# Nanobody against a Poaceae dirigent protein

The target is a dirigent protein from Poaceae, shown here as what may be a single domain.

Target sequence: MHLHQFPALPGVPNRNEYGVINSTEPIGFGQMYVHDWFLTTGSNANENVVGRLQGFHLQAGQTTTSWYMAHTMVFSDGSFAGSTIEVFGLFGVKPNGQWSITGGTGTFASAHGTIKFTNSQSSTATDDIRELDIHVFHTPEAVV

Starting nanobody, numbered sequentially along the chain: EVQLVESGGGLVQAGGSLRLSCVASGITIEYLKMAWYRQPPGNERDWVATIDYDRTFYADSVKGRFTVSRDNAKNTLYLQMNSLEPEDTATYYCWDFLPRIWGQGTLVTVSS

This is the structural model for those sequences.
Amino acid sequence: MHLHQFPALPGVPNRNEYGVINSTEPIGFGQMYVHDWFLTTGSNANENVVGRLQGFHLQAGQTTTSWYMAHTMVFSDGSFAGSTIEVFGLFGVKPNGQWSITGGTGTFASAHGTIKFTNSQSSTATDDIRELDIHVFHTPEAVV
Amino acid sequence: EVQLVESGGGLVQAGGSLRLSCVASGITIEYLKMAWYRQPPGNERDWVATIDYDRTFYADSVKGRFTVSRDNAKNTLYLQMNSLEPEDTATYYCWDFLPRIWGQGTLVTVSS
């Protein structure tokens, strides 16, 4: 699954994130963006959207860049449509990393797990494409 | 502390060449996505070139004349500018996508 981030860049249109706090602190400590990043099965941004990561990222490092990511993955297609996964984690100086799945709704009630992300070779000059490897575990809910 | 410091700008005659440097400190740039932008006098910043790992991208106006590269041992991003034209006159900035920071800029003036 592929995440499409279109960073907020000066003079570049059609971005899927917006700066809500501009920081003047060293390395941008306290800088904050809201984002609505979309997901596709393949790496092409023109494919059908199968979900979204909606939330924010906050530069929370005073000495090393450390973007705190807090977002909900919302599925819009297939058998998971309307279900969500709650995702938290960091995006730091390394292009690859992991995020934590800490909950969910619908099909993913009680969800936990990890998301591994890597930079895609399909990234462009202005746009970042991240390959996501999603490992979600959940227990089917029983209504008694 | 992460900083980007550009250098190598100056006055050059049309048809000439310059190499700009962007020295990074506080971050290792080897795998980072980085770019060169330029701001002509009285205009907005324009994208010039991007390096993403081993892939390079160029604006049409500079393709074939400019080359972006990096030297990982020196933690430095370069922009080699050849066949310079007066319209290349601008302040050149390096940009690092991860920390989302600019350098201070270096002025290039191309005289006819």

Everything said here about binding, the structures and the outcomes alike, was computed by structure prediction and not measured.

## CDR2 and CDR3 across the binding site

Round 1 combined D52K in CDR2 with F97W in CDR3. The pair was predicted to be neutral with respect to affinity for the target. D52 had hydrogen-bonded to target N119. K52 instead reached the backbone of target T124 and D127 and formed a salt bridge with D128. W97 kept F97's packing against L9. The modelled pose also shifted, and the binder's K33 lost its hydrogen bond to the T124 backbone and its packing on A125. The new lysine's contacts may simply have offset what K33 gave up. The reference stayed as it was.

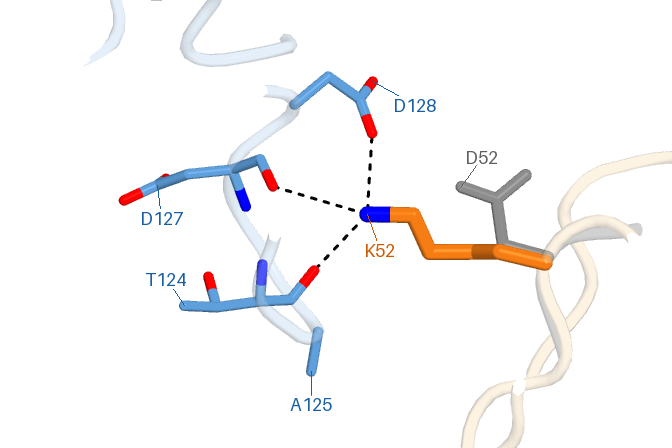
Close-up of D52K near target T124, A125, D127 and D128, with the old side chain gray, the new one orange and target residues blue. Only one of the repeated predictions is pictured each time, with dashes for its possible hydrogen bonds; the discussion ignores those that don't recur across predictions.

Round 2 paired R55K in CDR2 with R100H in CDR3. In silico, this combination should lower affinity for the target. R55 had hydrogen-bonded to the backbone of target Q121 and S123 while lying against Q121. R100 had formed a salt bridge with E17, hydrogen-bonded to H57 and packed on Y33 and W67. Neither replacement was placed reliably by the model. Histidine is smaller than arginine and usually uncharged, so a weaker hold on E17 is one plausible cause, but the round could not separate the two changes. The reference was kept.

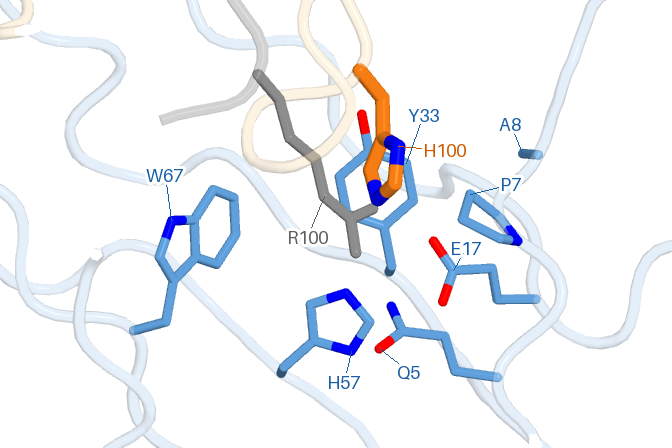
Close-up of R100H with target Q5, P7, A8, E17, Y33, H57 and W67.

Round 3 changed two CDR3 neighbors, L98R and R100T. The likely effect, by prediction, was that binding got weaker. L98 had sat among target T65, F91, G92 and V93, with its own backbone hydrogen-bonded to W67. R100 still had the E17 and H57 contacts described above. The model gave no dependable position for either new side chain. A charged arginine probably suits the largely nonpolar surroundings of position 98 poorly, and threonine is too short to replace arginine's reach, though the blame cannot be divided. The reference did not change.

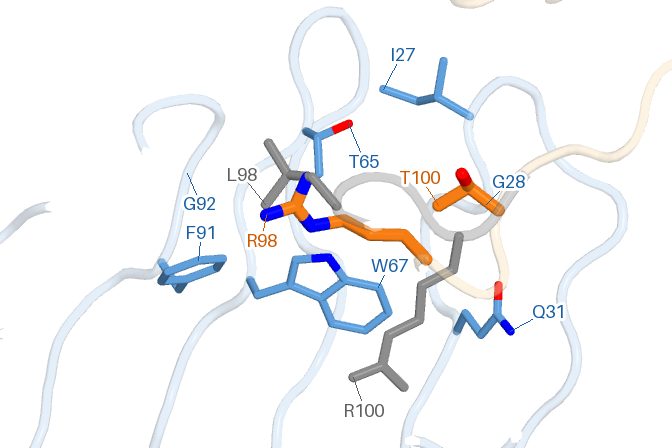
Close-up of L98R and R100T, laid onto the earlier design's pose, with target I27, G28, Q31, T65, W67, F91 and G92.

## CDR1 beside V93

Round 4 tested L32H in CDR1. With it, the predicted association of the binder with the target seemed to improve. The residue itself explains little: both L32 and H32 made only marginal contact with target V93. Elsewhere in the model, the binder's V2 gained packing on P26, Y53 on N119 and F97 on T126, while R100 lost its hydrogen bond to H57. These scattered shifts do not clearly account for the gain. L32H was carried forward as the new reference.

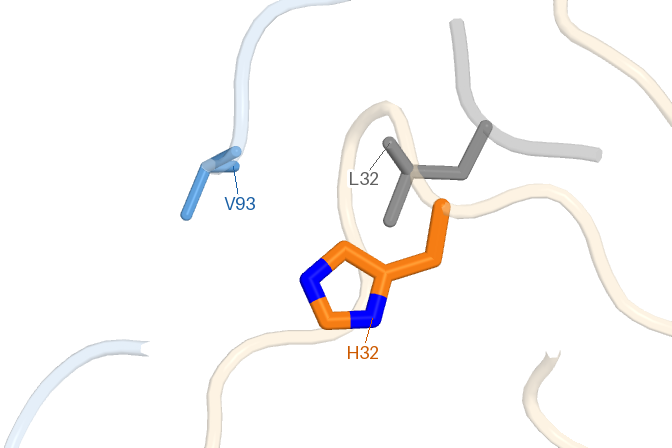
Close-up of L32H beside target V93.

## The CDR3 tip, positions 98 to 100

Round 5 joined P99N to R100Y. Predicted affinity class for the pair: improved. P99 had offered only a backbone hydrogen bond to target Q31, whereas N99 hydrogen-bonded to T65 and packed against it. R100 had held E17 through a salt bridge and packed on Y33. Y100 hydrogen-bonded to both E17 and H57 and packed on E17, Y33 and W67. Tyrosine combines an aromatic ring with a polar hydroxyl, which probably suits this mixed patch, but the round did not show how much each substitution contributed. Both became part of the reference.

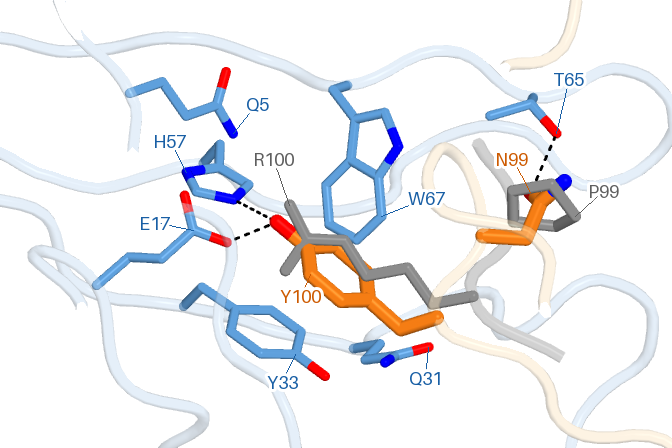
Close-up of P99N and R100Y with target Q5, E17, Q31, Y33, H57, T65 and W67.

Round 6 placed L98S beside Y100N. Together they were predicted to reduce affinity for the target by a large margin. L98 had packed on target T65, F91 and V93, and Y100 had bridged E17, H57, Y33 and W67. Neither new residue had a trustworthy modelled position. Serine is small and polar, and asparagine has no aromatic ring, so both probably gave up packing. Their separate shares remained unknown, and the reference stood.

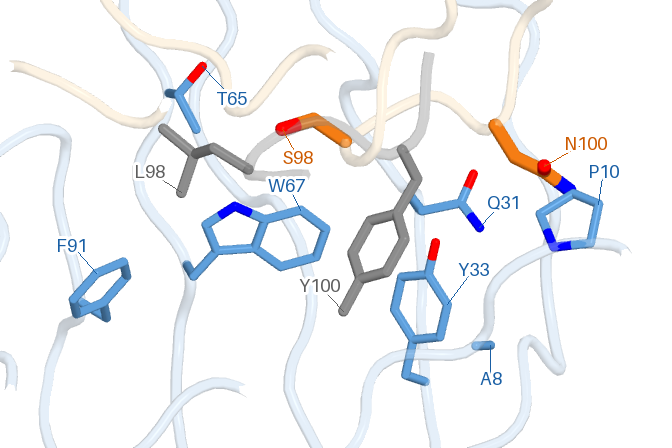
Close-up of L98S and Y100N with target A8, P10, Q31, Y33, T65, W67 and F91.

Round 7 made the single substitution Y100D. In silico, it should greatly lower affinity for the target. Y100's hydrogen bonds to target E17 and H57, and its packing on E17, Y33 and W67, had no reliable counterpart in the model of D100. Aspartate lacks the ring and brings a negative charge toward the acidic E17, a likely source of repulsion. The reference was retained.

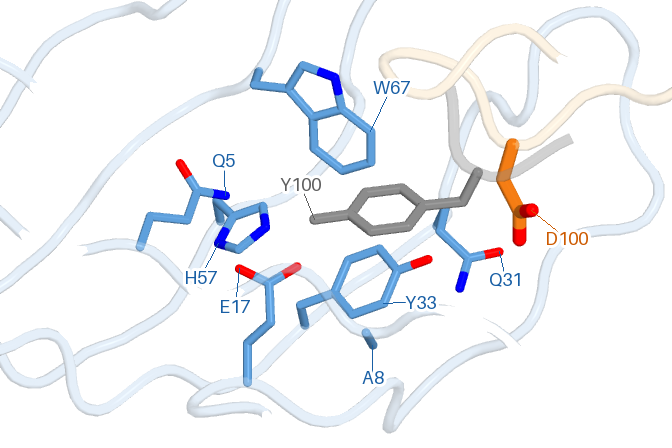
Close-up of Y100D with target Q5, A8, E17, Q31, Y33, H57 and W67.

Round 8 tried Y100H alone. The likely effect was that binding got much weaker, according to the prediction. H100 still packed on target Y33 and W67, but the hydrogen bonds to E17 and H57 disappeared, along with the packing on E17. Aromatic character by itself therefore seems insufficient here; the lost polar contacts probably mattered. The reference again stayed in place.

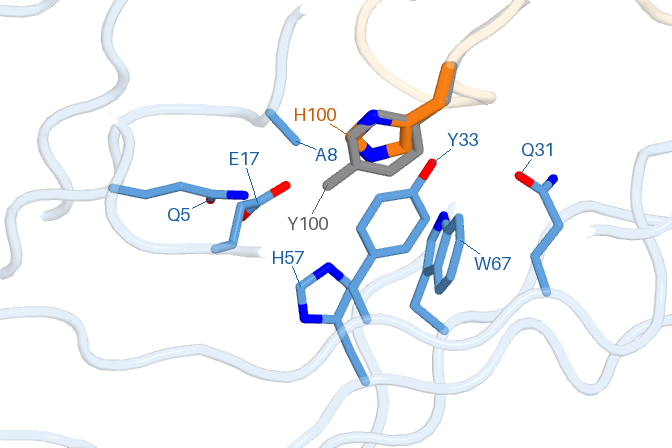
Close-up of Y100H with target Q5, A8, E17, Q31, Y33, H57 and W67.

Round 9 examined N99F, next door in CDR3. With this substitution, the modelled association seemed to deteriorate. N99 had hydrogen-bonded to target T65 and packed on it. F99 turned to target I27 and G28 instead, and the binder's W95 gained packing on P10. The added hydrophobic contact evidently did not compensate in the prediction, perhaps because phenylalanine cannot replace asparagine's polar bond to T65. N99 remained in the reference.

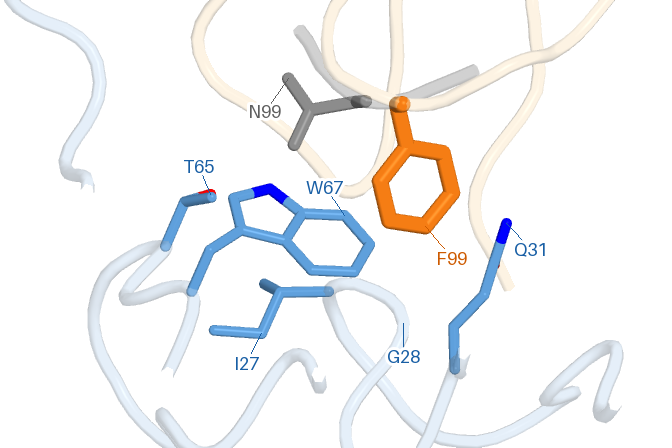
Close-up of N99F with target I27, G28, Q31, T65 and W67.

Round 10 combined K33I in CDR1 with Y100N in CDR3. Predicted affinity class: severely compromised. K33 had formed a salt bridge with target D128, hydrogen-bonded to the backbone of T124 and D127, and packed on A125. Y100 had its usual contacts with E17, H57, Y33 and W67. Neither substitute was positioned with confidence. Isoleucine cannot answer D128's charge, and asparagine lacks tyrosine's ring; either loss could have contributed. Neither change was adopted.

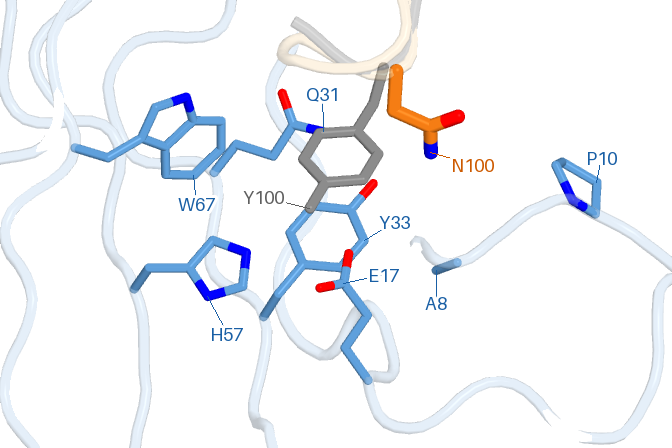
Close-up of Y100N, laid onto the earlier design's pose, with target A8, P10, E17, Q31, Y33, H57 and W67.

## CDR2 along the 120s loop

Round 11 coupled T50Q in CDR2 with F97I in CDR3. The pair was predicted to reduce affinity for the target sharply. T50 had packed on target A125 and hydrogen-bonded to its backbone, while F97 had packed on P7, L9 and T126. The model settled on no clear placement for Q50 or I97. Glutamine is bulkier than threonine, and isoleucine lacks an aromatic ring, so either site may have suffered. The reference was unchanged.

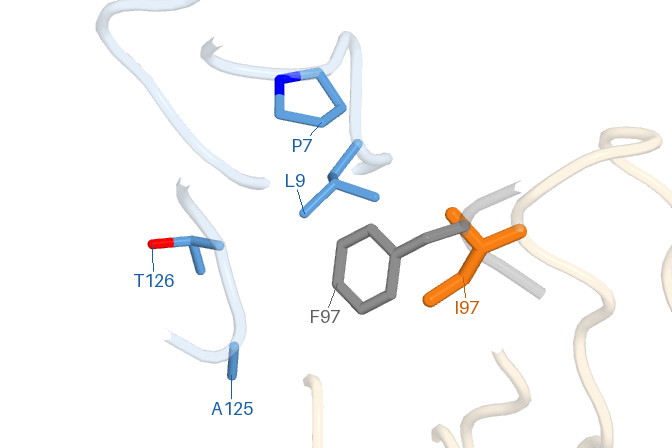
Close-up of F97I with target P7, L9, A125 and T126.

Round 12 tested R55L in CDR2. In silico, it should lower affinity for the target. R55 had hydrogen-bonded to the backbone of target S120, Q121 and S123 and packed on Q121. L55 kept only the packing. Because this was a single change, the predicted loss can be assigned to position 55, probably because leucine has no polar group to make those bonds. R55 was retained.

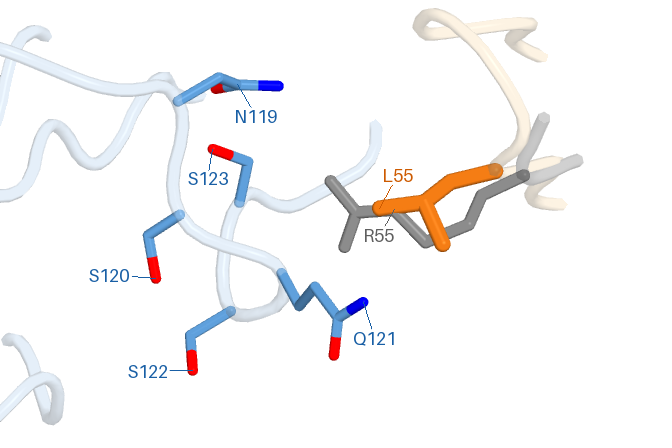
Close-up of R55L with target N119, S120, Q121, S122 and S123.

Round 13 brought together G26F in CDR1 and F57V in CDR2. The likely effect was a predicted weakening of binding. Position 26 grazed target I27 both before and after. F57 had packed on T124 and A125, but V57 reached only A125. Valine's smaller, nonaromatic side chain may explain that lost contact, although G26F could also have contributed. The reference held.

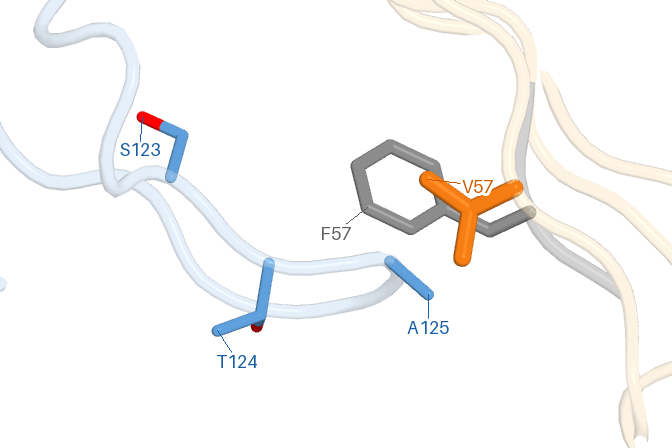
Close-up of F57V with target S123, T124 and A125.

## CDR1, CDR2 and position 100

Round 14 paired Y31S in CDR1 with Y100L in CDR3. With both, the predicted association seemed to deteriorate badly. Y31 had packed on target V93 and K94, while S31 made only slight contact with V93. L100 packed on Q31, Y33 and W67 but lost the hydrogen bonds to E17 and H57. Leucine cannot make those polar contacts, and serine is much smaller than tyrosine, but the two effects were not separated. The reference kept both tyrosines.

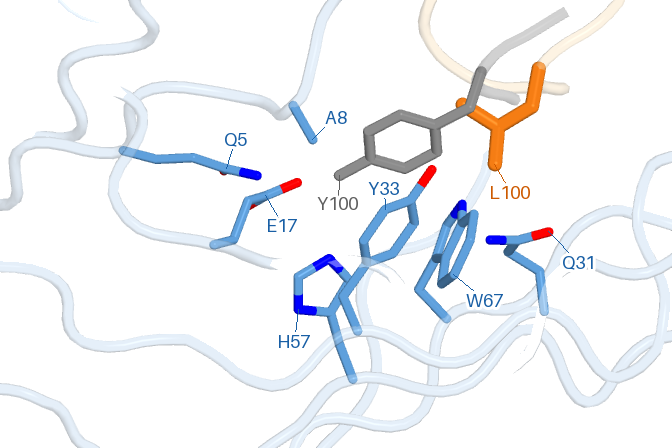
Close-up of Y100L with target Q5, A8, E17, Q31, Y33, H57 and W67.

Round 15 tried F57W in CDR2. Predicted affinity class: unaltered. Both F57 and W57 packed on target T124 and A125. In the new model, the binder's D52 no longer lay close to the similarly charged D128, yet this brought no predicted gain. Another large aromatic ring probably filled the same role. F57 stayed in the reference.

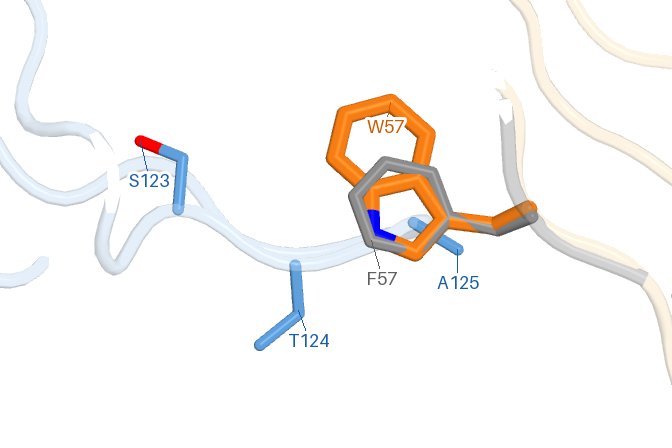
Close-up of F57W with target S123, T124 and A125.

Round 16 combined G26F in CDR1 with Y100F in CDR3. The pair was predicted to reduce affinity for the target. Position 26 again made only marginal contact with target I27. F100 packed on Y33 alone, without Y100's hydrogen bonds to E17 and H57 or its packing on E17 and W67. Phenylalanine lacks tyrosine's hydroxyl, a plausible reason for the loss, but G26F was present too. The reference remained.

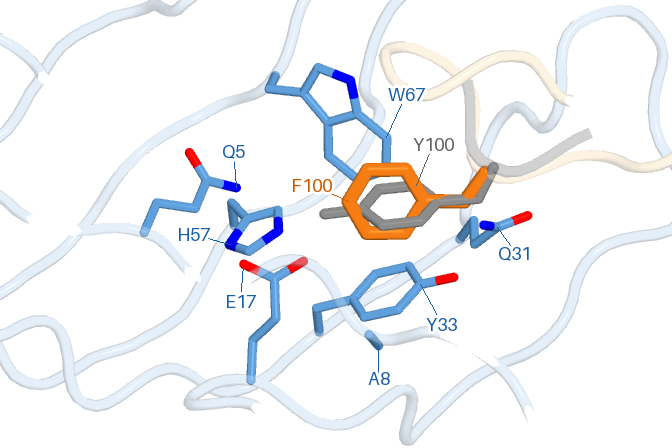
Close-up of Y100F with target Q5, A8, E17, Q31, Y33, H57 and W67.

## CDR1 against target I27

Round 17 made two adjacent CDR1 substitutions, G26V and I27F. In silico, they should raise affinity for the target. V26 still only brushed target I27, and F27 packed on that residue as the binder's I27 had. Nearby, the binder's Q3 gained packing on P26 and a hydrogen bond to the backbone of target I27, while V2 lost its packing there. Phenylalanine's larger nonpolar surface may suit this patch, but the gain belongs to the pair. Both substitutions entered the reference.

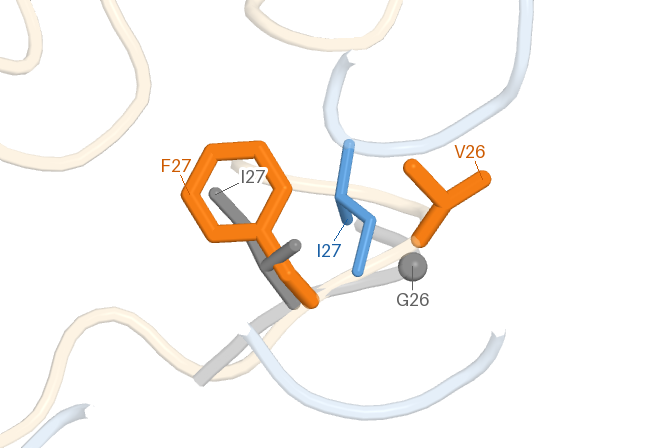
Close-up of G26V and I27F with target I27.

The best design overall was this one, carrying G26V, I27F, L32H, P99N and R100Y, with predicted affinity far better than the starting nanobody's.

Final sequence: EVQLVESGGGLVQAGGSLRLSCVASVFTIEYHKMAWYRQPPGNERDWVATIDYDRTFYADSVKGRFTVSRDNAKNTLYLQMNSLEPEDTATYYCWDFLNYIWGQGTLVTVSS

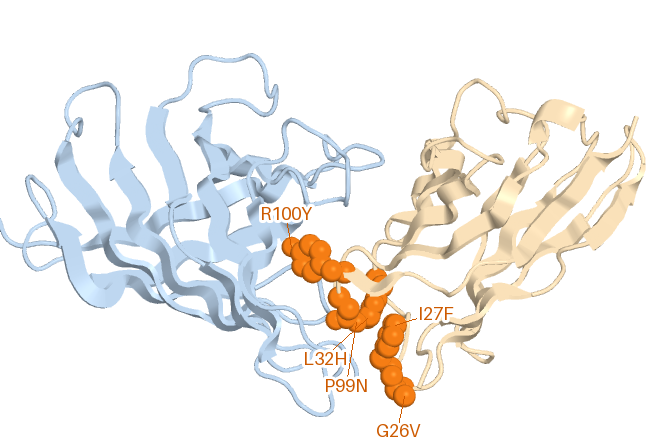
The whole final complex, with the target pale blue, the binder pale orange and the side chains that differ from the start shown as orange spheres.

## What this target wants from a binder

The predictions favor a tyrosine at position 100, where it can pack on target Y33 and W67 and hydrogen-bond to E17 and H57. Aspartate and histidine were each much worse there on their own. Asparagine, leucine and phenylalanine appeared only in losing pairs, so the evidence against them is less direct.

Beside it, the predictions favor a polar asparagine at 99 to meet T65, and not phenylalanine. Leucine at 98 suits the largely nonpolar surroundings of F91 and V93; arginine and serine both accompanied losses, but never alone.

Along the target's 120s loop, R55 is favored for its hydrogen bonds to the backbone, which leucine could not replace. A large aromatic at 57 is a sound choice, since phenylalanine and tryptophan were predicted to perform alike. K33 suits the acidic D128, and T50 fits against A125, though the evidence for keeping each comes from paired substitutions.

At the edges, an aromatic at 97 suits P7, L9 and T126, and Y31 suits V93 and K94, again with support only from pairs. F27 beside V26 is favored near target I27, while the benefit of H32 is predicted but unexplained. The main things to avoid are negative charge near E17, and side chains that fill space at 55 or 99 while giving up the polar contacts.